# Side-chain substitutions in a minibinder for a Parabacteroides RelE/ParE toxin

The site on this type II toxin-antitoxin system RelE/ParE family toxin from Parabacteroides posed a mixed chemical problem. Exposed leucines, valines and a phenylalanine lay among charged side chains and open loop backbone, so a binder had to cover nonpolar surface without stranding the polar groups beside it. All structures were predicted, and each gain, loss or tie in binding was decided by calculation, not experiment.

Target sequence: MAKIIEWTPTAQHNIEQITFFYQPLSSLYTAKLIRLLKASIDLLETNPQLGFVEPLLESCQVCFRSLVVGYYKIVYWIDRDIIYIAHIFDCRQSPDKLKEIAN

Starting binder sequence: SSSIEKNYEENAEVGFEAGKKIIDKGDAQGGANISEDDLDKLLVIVKYKIYLNPNSEPLKRLLEELAKRPKLLAKFLEFAAQN

Modelled complex:
Amino acid sequence: MAKIIEWTPTAQHNIEQITFFYQPLSSLYTAKLIRLLKASIDLLETNPQLGFVEPLLESCQVCFRSLVVGYYKIVYWIDRDIIYIAHIFDCRQSPDKLKEIAN
Amino acid sequence: SSSIEKNYEENAEVGFEAGKKIIDKGDAQGGANISEDDLDKLLVIVKYKIYLNPNSEPLKRLLEELAKRPKLLAKFLEFAAQN
Repeated sequence: MAKIIEWTPTAQHNIEQITFFYQPLSSLYTAKLIRLLKASIDLLETNPQLGFVEPLLESCQVCFRSLVVGYYKIVYWIDRDIIYIAHIFDCRQSPDKLKEIAN
Repeated sequence: SSSIEKNYEENAEVGFEAGKKIIDKGDAQGGANISEDDLDKLLVIVKYKIYLNPNSEPLKRLLEELAKRPKLLAKFLEFAAQN
């Protein structure tokens, strides 16, 4: 049974910033990243537990999961039949940046 | 506690099941005719889960399943090299 995907405003902003930064540098890289993100979201709809439980957010009341795609994590949680995409996080950043989403 | 190990093991089994479905579908289509959408999905499962644990038993099993389908394996390796 497929889940419904809901993008938070933050996650939408993340993808917009990533594409804005990379499009002028490499349209090929940007297109590949978008294609892989789409494939990843399609996988999550029918495989909600494909992302591992995010250890950096263990202390949160919400159980965040992460699916790795290239240098990014799709950070999300599941509530009944909805998957909420919380963040598209660049793993090349300090892990402390990821912990900030718990606050 | 050992929750991190359980977490990764459960996640790896989900990856095997999802990947096996894609492999079976692609093989039913003749291997070389697997769609680019399905190749992208398989790439997400195989390539990016290796970073988590390259010695994962479910990942090894998935690669063994792929190796049983030479046309599909060849197509996937070609696709992965370009992506």

The 83-residue binder laid helix 1 along the target's Q49–V53 loop, while helix 2 reached from the target helix bearing R35 and L43 to the strand around V68. Each mutant was compared with the parent sequence, the best design up to that point. Substitutions always refer to the binder.

## 1. I45E

Binder I45, in helix 2, packed against target L43. The mutant scored far below the parent sequence. The binder adopted a different pose, with E45 against target P9 and hydrogen-bonded to T10. A carboxylate was probably poorly tolerated against the leucine at the original site.

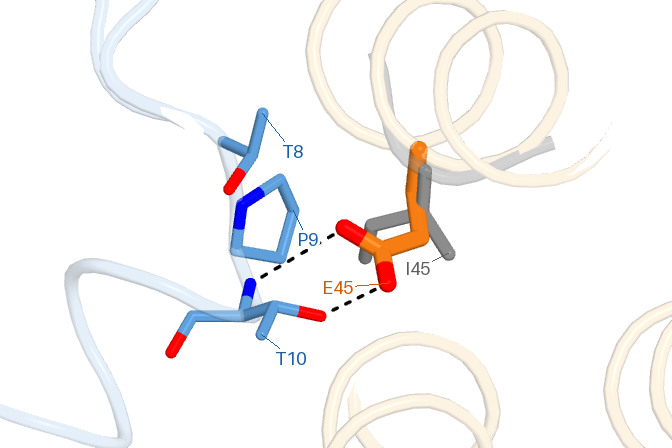
I45E near target T8, P9 and T10, with the old binder laid onto the new pose (old side chain gray, new orange, target residues blue). These views use one predicted model apiece and draw its polar contacts as dashes; some don't hold up in repeat predictions, and the text doesn't count them.

## 2. V44I

V44, also in helix 2, rested on target L43 and L67. Isoleucine scored about level with valine, and the parent sequence was kept. I44 met target L36, A39, S40 and L43, while binder K49 lost its hydrogen bond to the target L50 backbone. The extra carbon apparently redistributed contacts without net benefit.

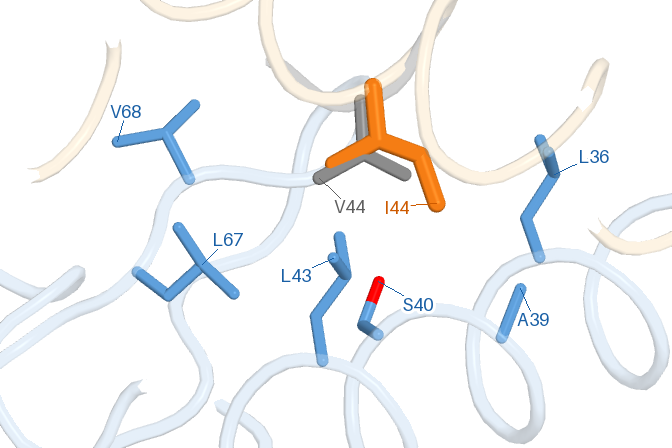
V44I with target L36, A39, S40, L43, L67 and V68.

## 3. A18S and L52G

A18 in helix 1 grazed target N47, and L52 in helix 2 packed on target F52. By the model, the double mutant was much less likely to bind. It had no reliable placement on the target. Glycine removes a nonpolar side chain and tends to weaken helices, but its effect could not be separated from the serine's.

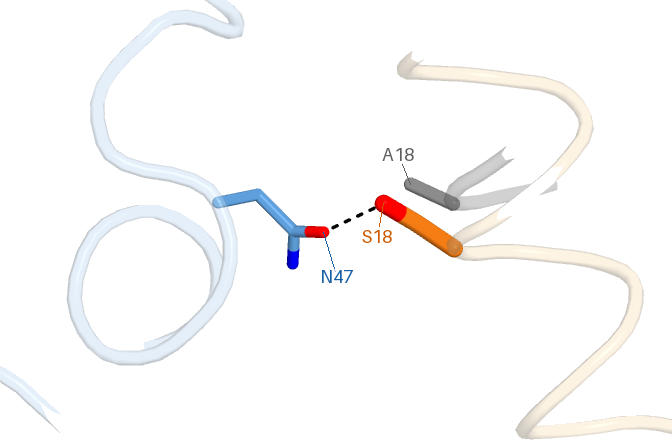
A18S near target N47.

## 4. N83L

The binder's terminal residue, N83, hydrogen-bonded to target R35. With leucine there, the design scored below the parent sequence. L83 lay against target K32 instead, and the contacts of binder Y48 shifted. Losing a polar partner for the arginine plausibly cost more than the new packing returned.

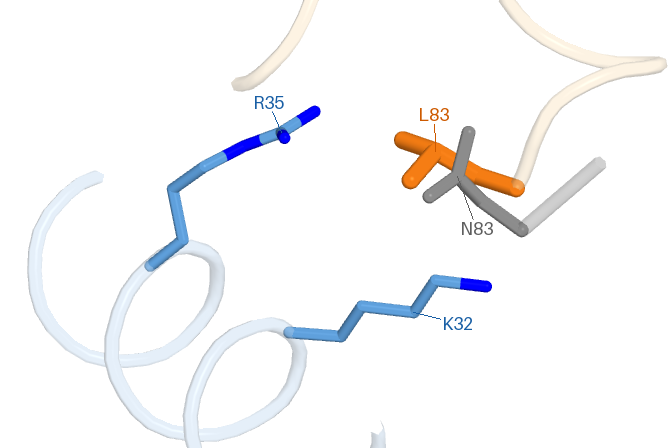
N83L with target K32 and R35.

## 5. Y8D

Y8 in helix 1 packed against target F52. The substitution made binding less likely in the model. D8 held no steady contact with the target, suggesting that a short, charged side chain could not replace the ring as cover for the phenylalanine.

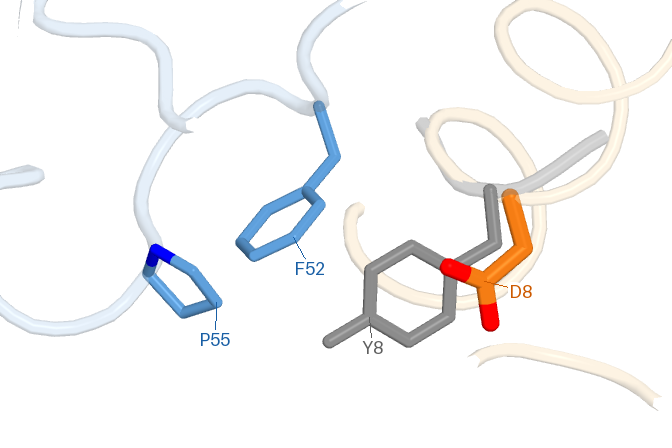
Y8D with target F52 and P55.

## 6. K41M

K41 in helix 2 lay across target A39 and L43. Methionine scored far below lysine. It retained both contacts, although binder D40 no longer packed on target L36. The contacts hardly explained so large a drop; losing a positive charge near target D42 may have contributed.

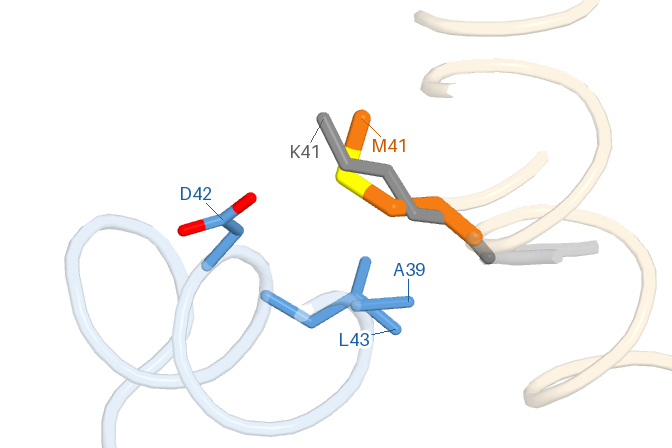
K41M with target A39, D42 and L43.

## 7. Y48L

Y48 in helix 2 covered target V68, V69 and G70. The model rated this mutant much less likely to bind. L48 packed on target L50, L67 and V68, and binder I4 reached target P55, but binder N11 and K49 each lost a hydrogen bond to the loop backbone. Leucine probably lacked the tyrosine's reach and polar tip, unsettling neighboring contacts.

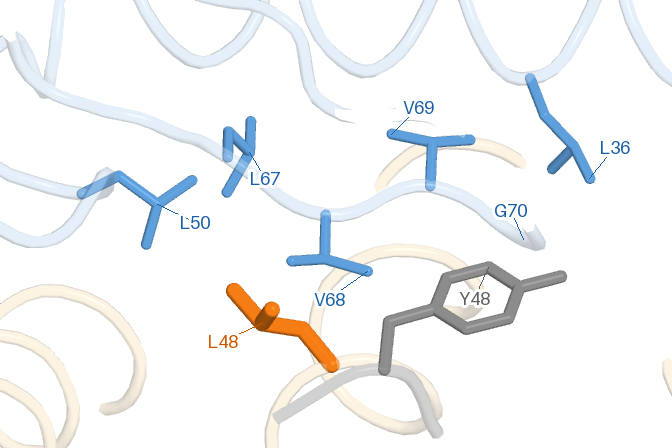
Y48L with target L36, L50 and L67–G70.

## 8. I45F and Y48F

These substitutions altered the helix 2 residues that packed on target L43 and on V68–G70, respectively. Together they scored far below the parent sequence. No dependable pose emerged. Crowding at position 45 and loss of the hydroxyl at position 48 were both plausible causes, and neither was isolated.

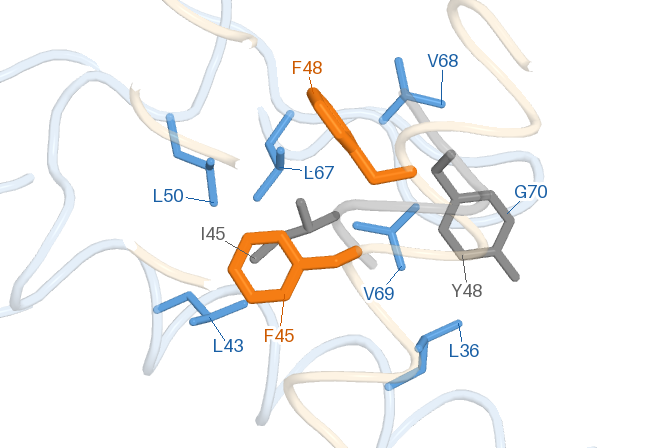
I45F and Y48F with target L36, L43, L50 and L67–G70.

## 9. D40G

D40 in helix 2 packed on target R35 and L36 and formed a salt bridge with R35. Predicted binding became less likely with glycine. G40 only brushed target L36 and A39, and binder E36 took over the salt bridge. That replacement apparently did not make up for the lost packing or glycine's greater flexibility.

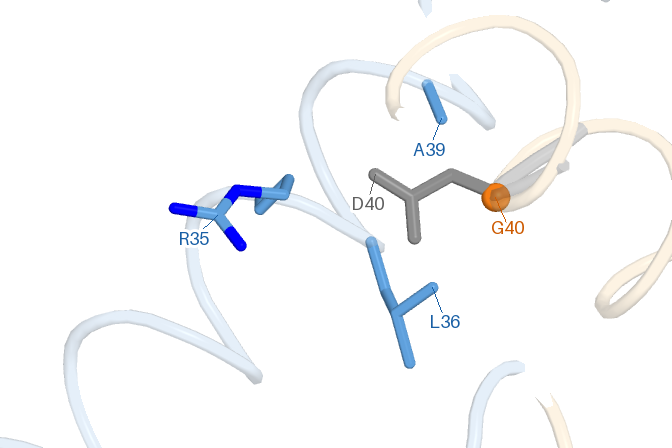
D40G with target R35, L36 and A39.

## 10. A18L

Binder A18 made only glancing contact with target N47. The leucine mutant scored far below the parent sequence. L18 packed on target L43, N47 and L50, so added contact did not mean a better design. The bulkier side chain may have crowded a close approach beside the polar asparagine.

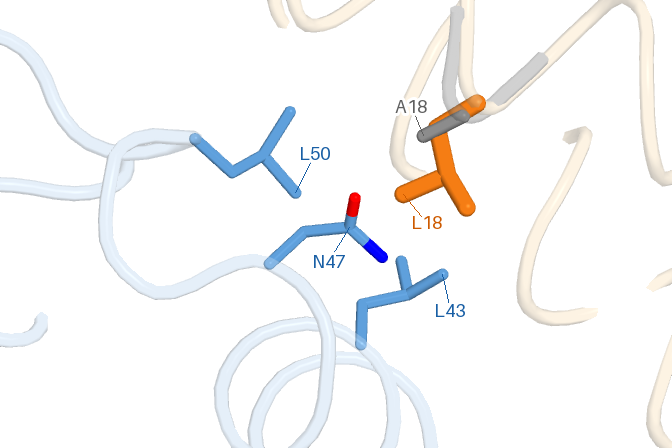
A18L with target L43, N47 and L50.

## 11. K41W and L52V

In helix 2, K41 contacted target A39 and L43, and L52 contacted target F52. This pair of substitutions left the design much less likely to bind, by the model. Its position on the target was uncertain. Tryptophan added bulk and removed a charge, while valine was shorter and less suited to a helix; either could have been responsible.

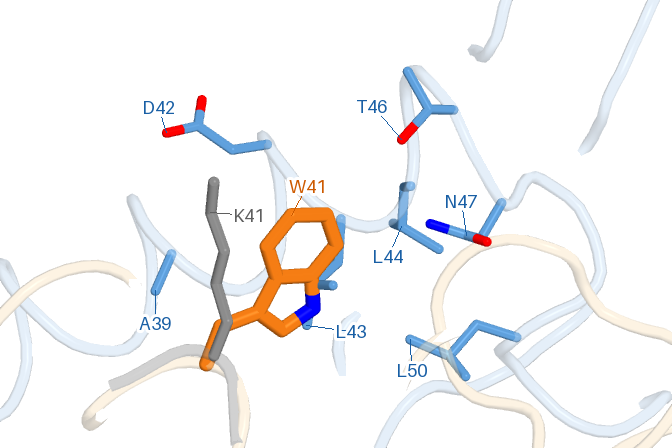
K41W laid onto the earlier design's pose, with target A39, D42, L43, T46 and L50 among the residues drawn.

## 12. L43R and N83Q

Binder L43 in helix 2 lightly touched target L36, and N83 hydrogen-bonded to target R35. The mutant's score fell far below that of the parent sequence. Q83 preserved the hydrogen bond, whereas R43 brought a positive charge close to target R35, and binder D40 and Y48 changed their packing. Repulsion was a reasonable suspect, though neither substitution was tested alone.

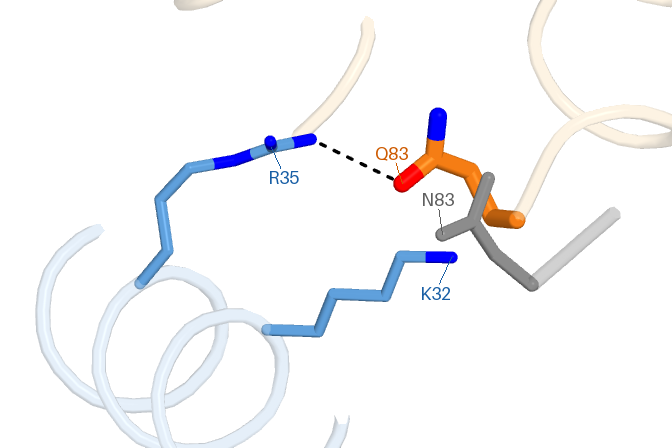
N83Q with target K32 and R35.

## 13. N55D and F79H

N55, in a binder loop, had no steady target contact, and F79 in helix 4 grazed target R35. The double mutant scored above the parent sequence and replaced it. D55 remained out of contact and H79 still only grazed R35. The contacts therefore did not explain the gain, and neither substitution could be credited individually.

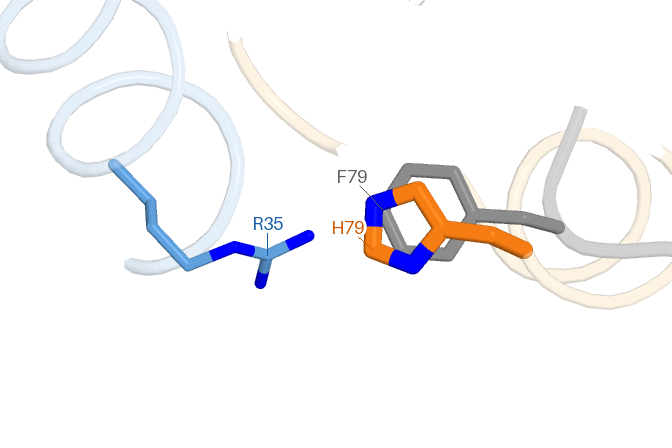
F79H near target R35.

## 14. D27E

D27 in helix 1 made no lasting contact with the target. The mutant was about as likely to bind, by the model, and was not carried forward. E27 also stayed clear of the target, consistent with a charge-preserving change outside the interface.

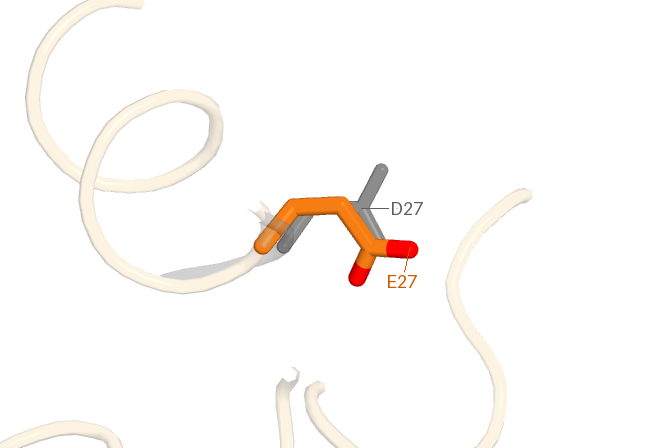
D27E, with no target residue close enough to be drawn.

## 15. N11A

N11 in helix 1 hydrogen-bonded to the backbone of target Q49, L50 and G51 and packed on F52. Alanine made binding more likely in the model, and this mutant became the parent sequence. A11 kept only the F52 contact. The hydrogen bonds may have barely repaid the cost of burying an amide, while alanine offered a compact fit and favored the helix.

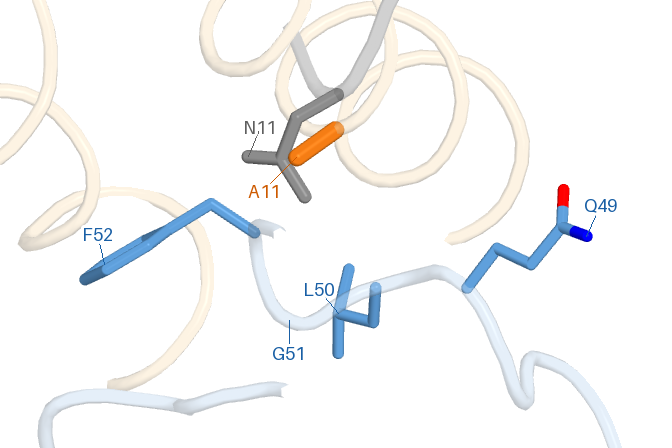
N11A with target Q49, L50, G51 and F52.

## 16. Y8A

Y8 still packed on target F52 in the new parent sequence. Shortening it to alanine gave a design that scored below the parent. Like aspartate earlier, A8 had no steady target contact. Because alanine is uncharged, the shared loss pointed to the missing ring as the likely cause.

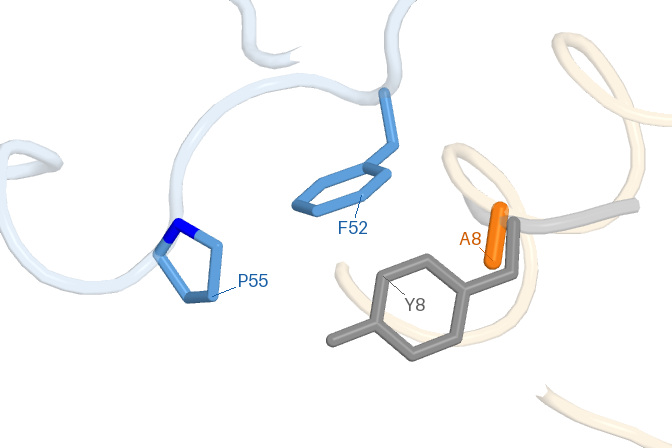
Y8A with target F52 and P55.

## 17. K49I

K49 in helix 2 had initially contacted target L50, but by this stage had no steady partner on the target. The isoleucine mutant scored above the parent sequence and was adopted. I49 made no steady contact either. Elsewhere, binder I4 packed on target P55, binder K21 hydrogen-bonded to target N47, and binder V44 packed on target L36. The benefit was probably indirect, perhaps through a small adjustment of the helices.

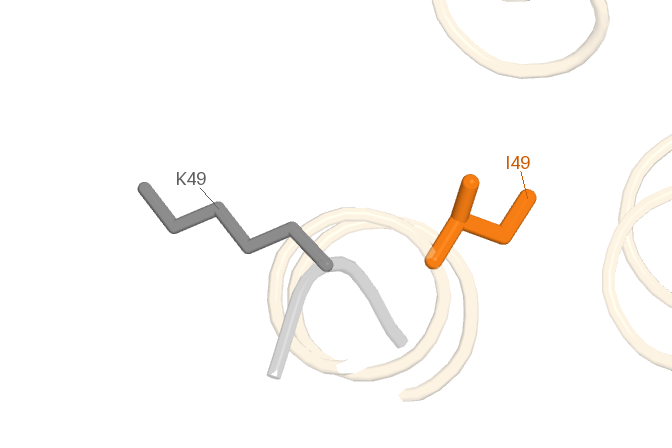
K49I, with no target residue close enough to be drawn.

## 18. K41R

K41 continued to rest on target A39 and L43. Arginine scored roughly even with lysine, so the parent sequence stayed. R41 kept those contacts and formed a salt bridge with target D42, but approached the like-charged target K38, and binder D40 lost its packing on target L36. These effects may have cancelled. Alongside K41M, the result suggested that positive charge suited this position.

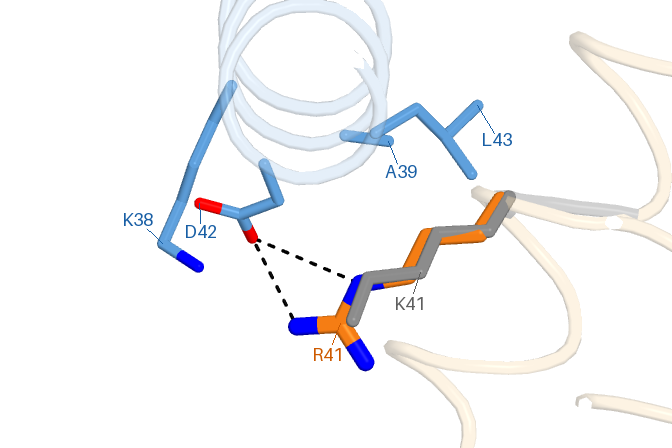
K41R with target K38, A39, D42 and L43.

## The final design and the site's preferences

The best design carried N11A, K49I, N55D and F79H. It scored far above the starting binder, and its interface was predicted with confidence.

Final binder sequence: SSSIEKNYEEAAEVGFEAGKKIIDKGDAQGGANISEDDLDKLLVIVKYIIYLNPDSEPLKRLLEELAKRPKLLAKFLEHAAQN

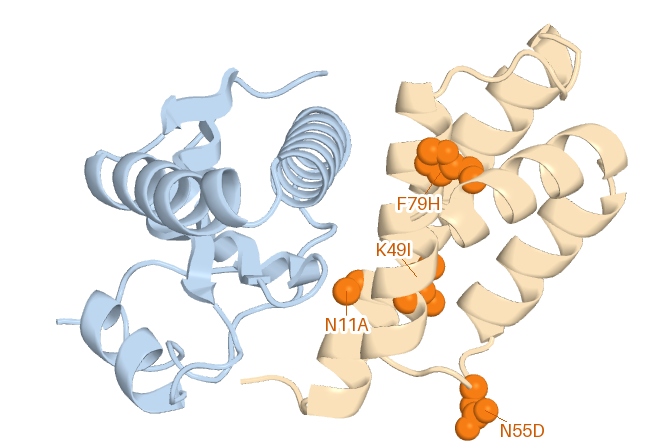
The final complex, with the target pale blue, the binder pale orange and side chains that differ from the start as orange spheres.

The predictions favored nonpolar cover for target F52, supplied by binder Y8, A11, Y51 and L52, with a ring at position 8 and a small side chain at position 11. They also favored tyrosine at position 48, which in the final model packed on target L50, F52, L67 and V68 and hydrogen-bonded to the backbone of L50, F52 and S66.

Along the target helix, the model preferred valine or isoleucine at binder position 44, isoleucine at 45 against target L43, and a long, positively charged side chain at 41. Target R35 was best served by an acid at binder position 40 and a hydrogen-bonding residue at 83.

The predictions argued against an acid at position 45, bulk at 18, small replacements for Y8, leucine for Y48, removal of the charge at 40 or 41 and, less certainly, a positive charge next to target R35.